A phenylalanine projects from a helix of large ribosomal subunit protein uL29 of Roseiflexus castenholzii, with another aromatic residue one turn away on either side. This row of rings is the site for a series of nanobody variants. All structures and binding effects here come from calculation, not experiment.

Target sequence: MKADELRKLDNEQLRAKLKDCYEELFNLRFQQVMGKLTATGRPRMVRRDIARIKTILRERELGIES

Starting nanobody: EVQLVESGGGVVQPGGSLRLSCAASGFSISDAHMYWYRQAAGIERELIASISLSGITLYVDSVKGRFTISRDNSENTMYLQMNSLRAEDTGLYYCTADVVSIYNPGDPDKDYWGQGTLVTVSS

Predicted starting complex, target first:
Amino acid sequence: MKADELRKLDNEQLRAKLKDCYEELFNLRFQQVMGKLTATGRPRMVRRDIARIKTILRERELGIES
Amino acid sequence: EVQLVESGGGVVQPGGSLRLSCAASGFSISDAHMYWYRQAAGIERELIASISLSGITLYVDSVKGRFTISRDNSENTMYLQMNSLRAEDTGLYYCTADVVSIYNPGDPDKDYWGQGTLVTVSS
Repeated sequence: MKADELRKLDNEQLRAKLKDCYEELFNLRFQQVMGKLTATGRPRMVRRDIARIKTILRERELGIES
Repeated sequence: EVQLVESGGGVVQPGGSLRLSCAASGFSISDAHMYWYRQAAGIERELIASISLSGITLYVDSVKGRFTISRDNSENTMYLQMNSLRAEDTGLYYCTADVVSIYNPGDPDKDYWGQGTLVTVSS
């Protein structure tokens, strides 16, 4: 998900999405070791979304989101 | 800071049992998805068991029915009970965590690997 799309979400929505991202990562880790993960780039994309969400929330807490 | 310390490894005979511990600090285990990995010589670390923050457990087929994840929130410790051990279970056992928090120091891109705890199954 692009950063611009994430910045349209309010903090409650971002927190919910963060939780969903970690749940997806939980399942992806298991699929990967079982050799069942076909979207091999997906874990990196999920980790990227996590980092972006945390950055946006931190910026809003500090009052520096443009 | 997030720290995970594995313990409880040792030498056992085939068919024996061990209980491993993963003591956590810097976060509450109730806020984390947690995982057990093992690494045999010359092989990459493999995920063998996991427990979600809500208590859902997943196991690979090779350990299912023999290994059980549990946790004790009051001790902030995850456990792996290993029964009916086989020679193929020999290896270095590691725990790791995905801390599900906005403000936790946990970073999904950071590898939180300790030294591990060695399990040797030999006759």

Numbering runs sequentially along each chain, not by an antibody scheme. The central ring, target F26, lies between Y22 and F30 and meets binder H33, Y35, S50, S52 and L58. Each step edits the nanobody, working from the best design so far.

## Step 1: Y59F and Y103W

Y59 in CDR2 grazes target F30, and Y103 in CDR3 grazes target E61. Predicted affinity is about the same after the edits, so neither is kept. F59 remains peripheral, while W103 rests against target K54 without evident benefit.

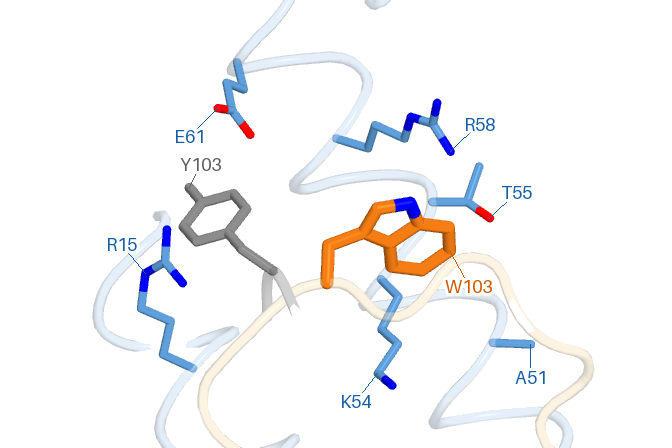
Y103W near target K54, R58 and E61, with the old side chain gray, the new one orange and target residues blue. Each close-up shows one of several predicted models, with close polar atoms joined by dashes; the text counts only contacts that most of the models share.

## Step 2: H33D and I102L

H33 in CDR1 lies against target Y22 and F26, while I102 in CDR3 brushes target K54. The variant is predicted to bind worse and has no reliable pose. Burying a carboxylate between aromatic rings may be costly, though I102L could contribute.

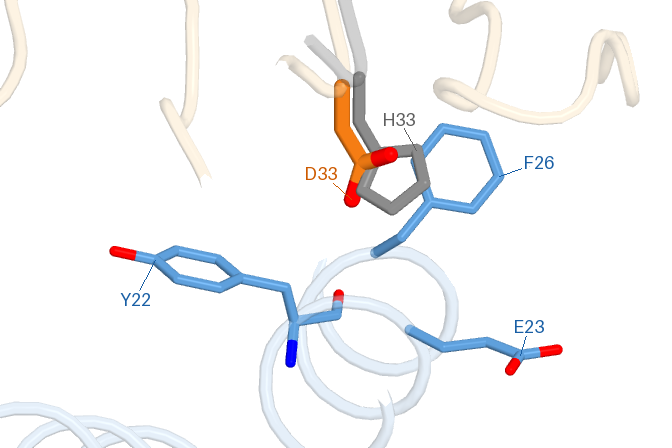
H33D beside target Y22, E23 and F26.

## Step 3: L58F and V99I

L58 in CDR2 contacts target F26 and F30, and V99 in CDR3 just reaches target Y22. Enlarging both is disfavored by the calculation. The nanobody cannot be placed with confidence, so contacts offer no explanation.

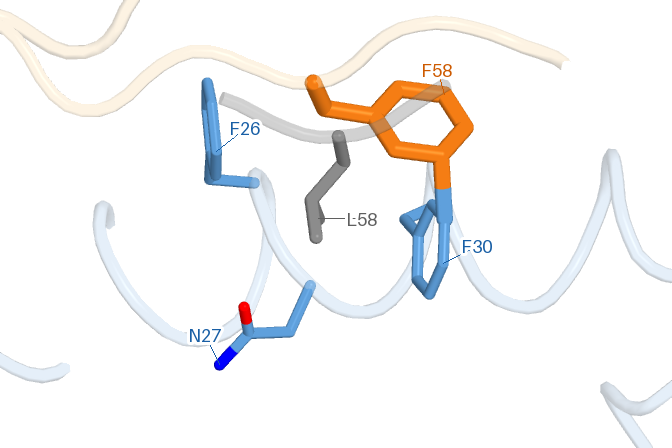
L58F beside target F26, N27 and F30.

## Step 4: Y59G and I102M

Both original residues are marginal, Y59 near target F30 and I102 near target K54. The pair comes out behind in the prediction, with an uncertain pose. Glycine's flexibility may loosen the strand that carries binder L58.

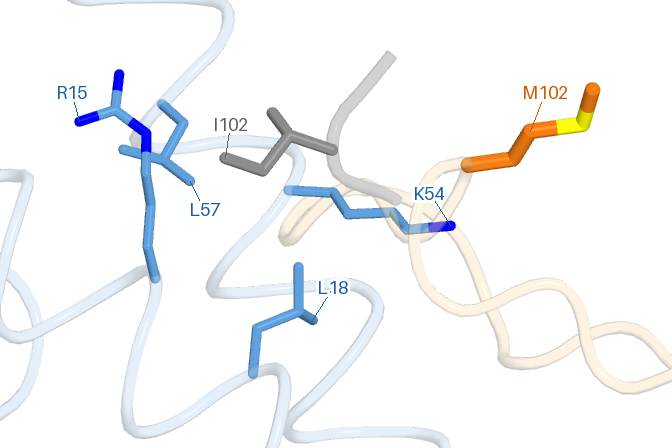
I102M, laid onto the earlier design's pose, near target R15, L18 and K54.

## Step 5: D98G and V99Y

D98 in CDR3 forms a salt bridge with target R29 and leans on target Y22, which V99 only skims. Predicted affinity is lower, and no dependable pose emerges. Glycine cannot supply those side-chain contacts, and tyrosine may crowd the loop.

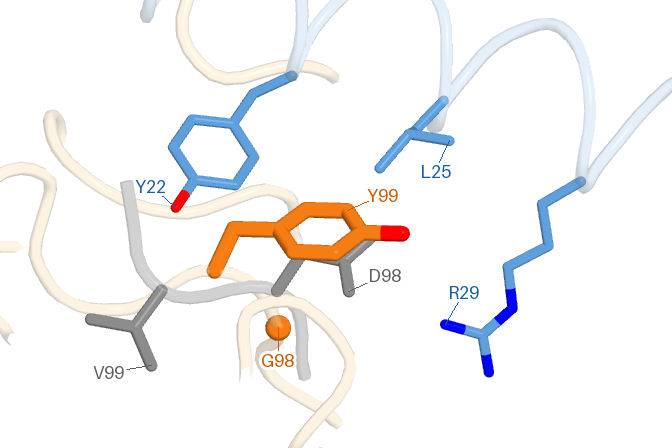
D98G and V99Y near target Y22, L25 and R29.

## Step 6: Y35D and S101I

Y35 in CDR1 sits against target F26 and R29, whereas S101 in CDR3 has no steady partner. This variant is predicted to bind far worse. Its placement is unresolved, but a charge replacing the ring beside target F26 is a plausible cause.

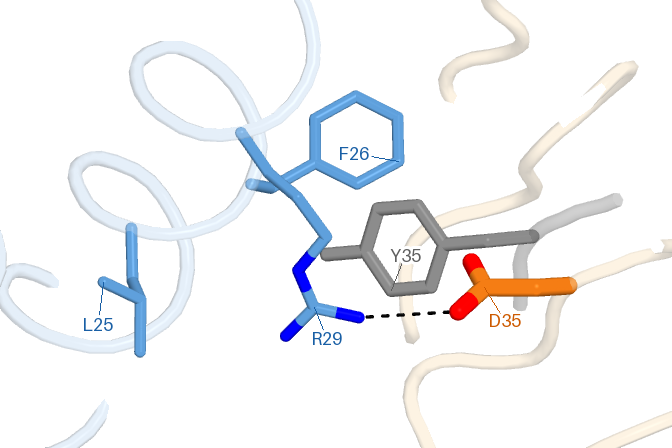
Y35D beside target L25, F26 and R29.

## Step 7: H33F and L58Y

H33 touches target Y22 and F26, and L58 touches target F26 and F30. The modelled interface improves, and both edits are carried forward. F33 and Y58 retain those partners, F33 adds target E23, and binder L53 reaches target K19. Broader packing along the aromatic row probably helps, though neither edit is tested alone.

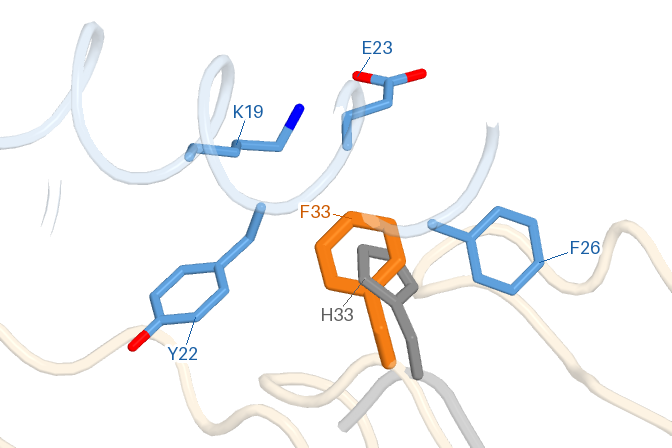
H33F among target Y22, E23 and F26.

## Step 8: F33S and I51L

F33 spans target Y22, E23 and F26, while I51 in CDR2 scarcely meets F26. The calculation strongly disfavors the pair and settles on no clear pose. Serine may be too short to replace the ring's contacts.

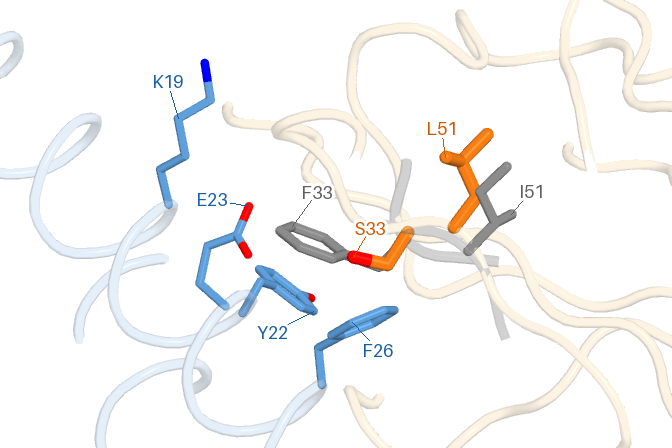
F33S and I51L near target Y22, E23 and F26.

## Step 9: F33N and D98F

These edits remove the F33 ring from target Y22, E23 and F26, and replace D98, which touches target Y22 and pairs with R29. The variant comes out ahead in the prediction and becomes the best design so far.

N33 hydrogen-bonds to the backbone of target Y22 and still meets F26, while F98 lies against Y22. Binder S52 and S54 gain hydrogen bonds to target E23, and L53 moves from target K19 to Y22. Together these gains appear to outweigh the lost salt bridge.

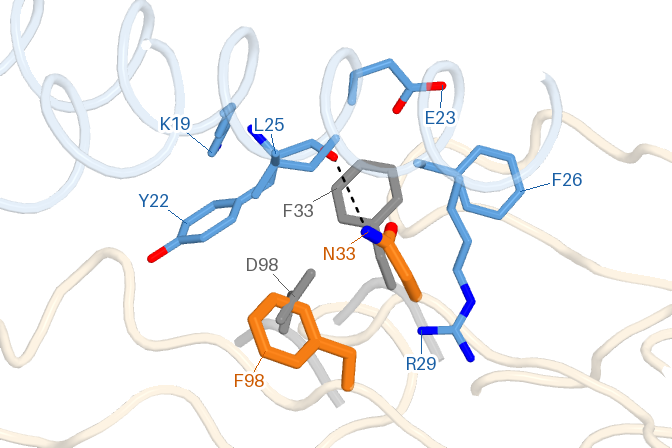
F33N and D98F around target Y22, F26 and R29.

## Step 10: I56R and D111E

I56 in CDR2 rests on target E23, and D111 in CDR3 hardly reaches target R29. The modelled interface deteriorates. E111 makes a salt bridge with that arginine, but R56 has only glancing contacts and binder Y58 loses its packing against target N27. The new charge pair seemingly fails to repay the lost packing.

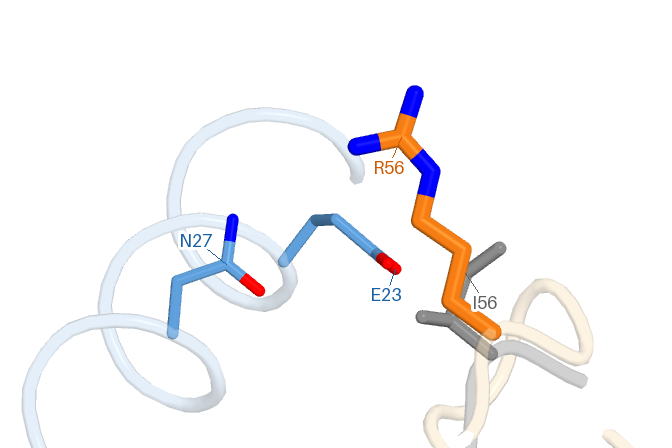
I56R near target E23 and N27.

## Step 11: S52R and Y58Q

In CDR2, S52 hydrogen-bonds to target E23 and touches F26. Y58 covers target F26, N27 and F30, with a hydrogen bond to N27. Predicted affinity is much lower with the replacements. R52 forms a salt bridge with target E23 and Q58 keeps the hydrogen bond, but Q58 leaves target F26 and binder L53 leaves target Y22. Poorer coverage of the rings is the likely cost.

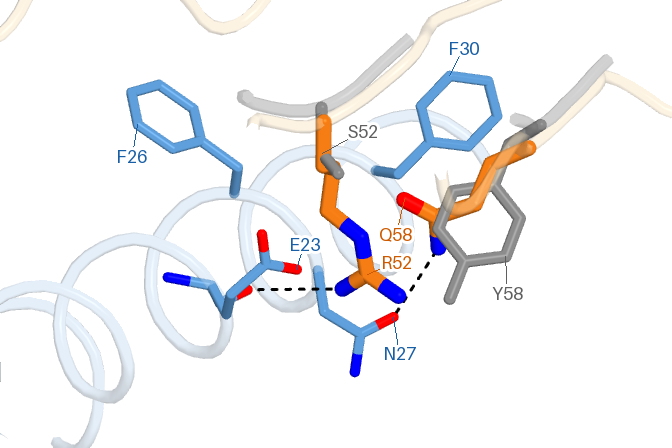
S52R and Y58Q beside target E23, F26, N27 and F30.

## Step 12: S52T and F98E

S52 engages target E23 and F26, and F98 lies on target Y22. This pair falls far behind in the prediction. T52 holds target E23 but loses F26, while E98 leaves target Y22 for F26 and a salt bridge with R29. Binder N33 loses its hydrogen bond to target Y22 and L53 its packing there, suggesting that this tyrosine matters more than the restored charge pair.

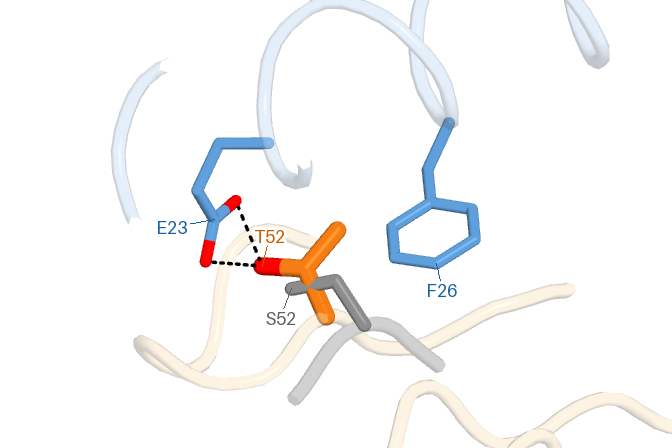
S52T beside target E23 and F26.

## Step 13: N33V and Y58L

Besides touching target F26, N33 and Y58 hydrogen-bond to the target's Y22 backbone and N27, respectively. The aliphatic replacements are predicted to bind far worse. Both still contact target F26, but neither side chain can form a hydrogen bond, which probably explains the loss.

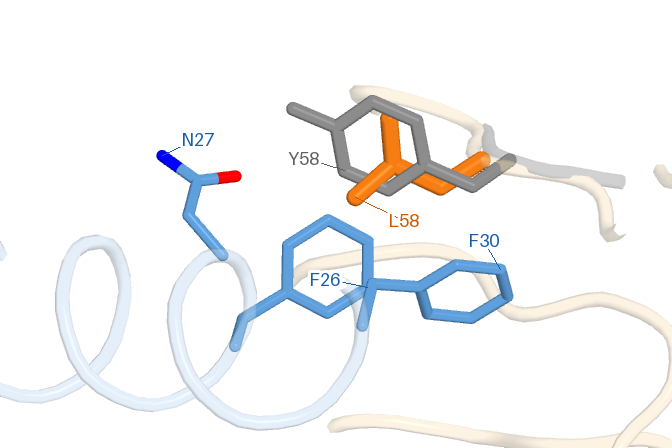
Y58L beside target F26, N27 and F30.

## Step 14: Y35L and Y59E

Y35 contacts target F26 and R29, and Y59 brushes target F30. The prediction is essentially unchanged, and the edits are set aside. In a shifted pose, L35 meets target F26 and F30, and E59 has no steady partner. Binder D31 gains a salt bridge with target K19 as Y58 loses its hydrogen bond, so gains and losses may cancel.

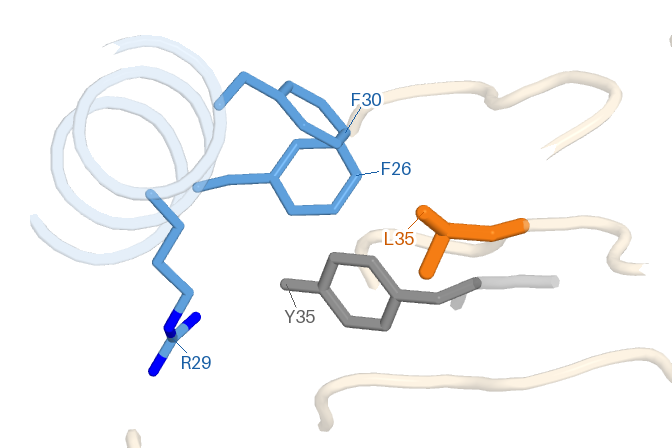
Y35L beside target F26, R29 and F30.

## Step 15: N33K and Y59I

N33 bonds to the backbone of target Y22 and touches F26, while Y59 sits at the fringe of target F30. The edits are heavily disfavored by the calculation, which yields no trustworthy pose. A long, charged lysine probably fits poorly in the asparagine's space.

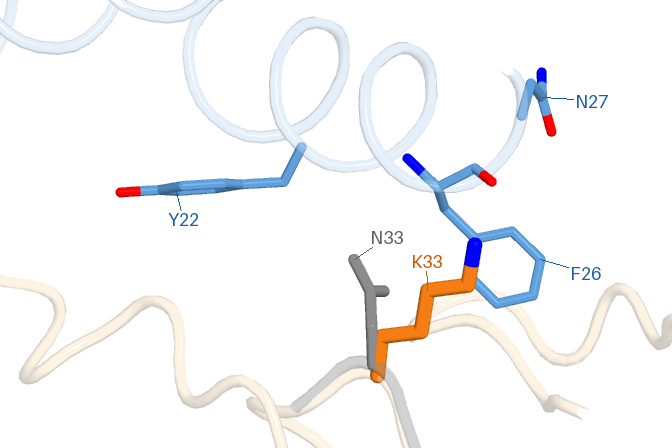
N33K, laid onto the earlier design's pose, near target Y22, F26 and N27.

## Step 16: S54R and S101F

S54 in CDR2 hydrogen-bonds to target E23, and S101 now does so to target K54. Predicted affinity is higher, and both edits are kept.

The pose shifts, with R54 touching target E23 and forming a salt bridge with D20. F101 settles against target R15, L18 and K19, while binder I102 lets go of R15. Binder D31 also pairs with target K19. Matched charges may help, as may a ring lying on leucine and the hydrocarbon stems of basic side chains.

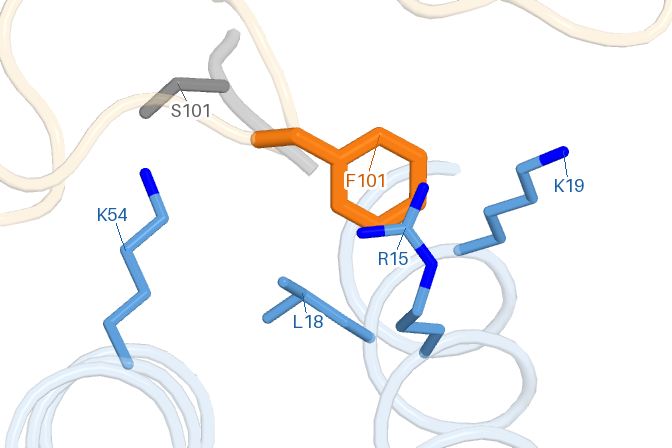
S101F among target R15, L18, K19 and K54.

## Step 17: F98L and F101S

F98 now contacts target Y22 and R29, and F101 covers target R15, L18 and K19. Without the two rings, the modelled interface deteriorates sharply. The pose moves, leaving L98 without steady contact and S101 with only faint ones. Lost CDR3 packing is the likely cause, though each ring's share is unknown.

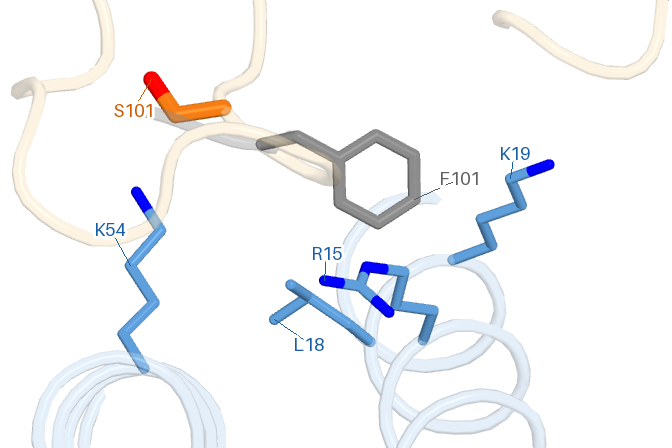
F101S among target R15, L18, K19 and K54.

## Step 18: L53F and V100N

L53 in CDR2 and V100 in CDR3 both touch target K19 and Y22. V100 also meets target L18 and makes a backbone hydrogen bond to K54. The variant is predicted to bind worse. F53 adds target E23, but N100 loses target K19, binder F101 slips off target R15 and L18, and binder D31 loses its salt bridge. Disturbing this patch seems to outweigh gains elsewhere.

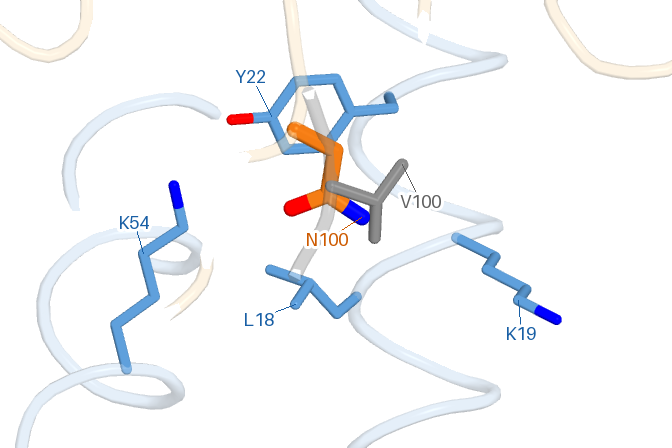
V100N near target L18, K19, Y22 and K54.

## What the target wants

The best design overall is that of step 16. It differs from the start by H33N, S54R, L58Y, D98F and S101F, and is predicted to bind far better, with a confidently modelled interface.

Final nanobody: EVQLVESGGGVVQPGGSLRLSCAASGFSISDANMYWYRQAAGIERELIASISLRGITYYVDSVKGRFTISRDNSENTMYLQMNSLRAEDTGLYYCTAFVVFIYNPGDPDKDYWGQGTLVTVSS

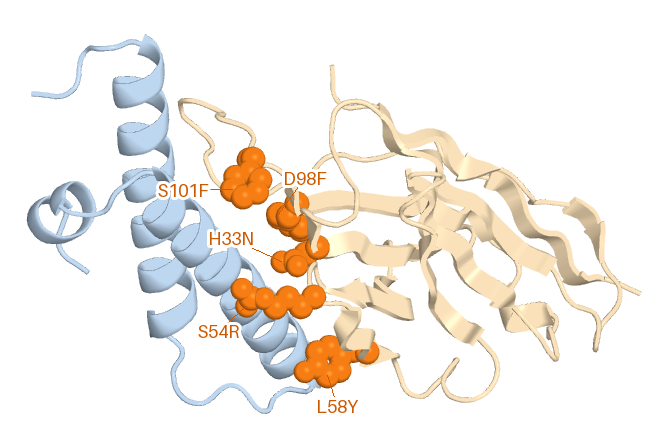
The final complex, with the target pale blue, the binder pale orange and side chains that differ from the start as orange spheres.

Because the edits come in pairs, preferences at single positions are inferences. The predictions favor covering the target's aromatic row while making hydrogen bonds along its edge. On the binder, that means asparagine at 33 for the target Y22 backbone, a small serine at 52 for target E23, and tyrosine at 58 for target F26, N27 and F30. They also favor phenylalanine at 98 against target Y22, nonpolar side chains at 100 and 101 around target L18, and arginine at 54 opposite target D20.

The calculations argue against charge at binder position 33, aspartate at 35, and shrinking the rings at 98 and 101 together. Above all, they disfavor gaining a salt bridge at the expense of packing on target Y22 and F26.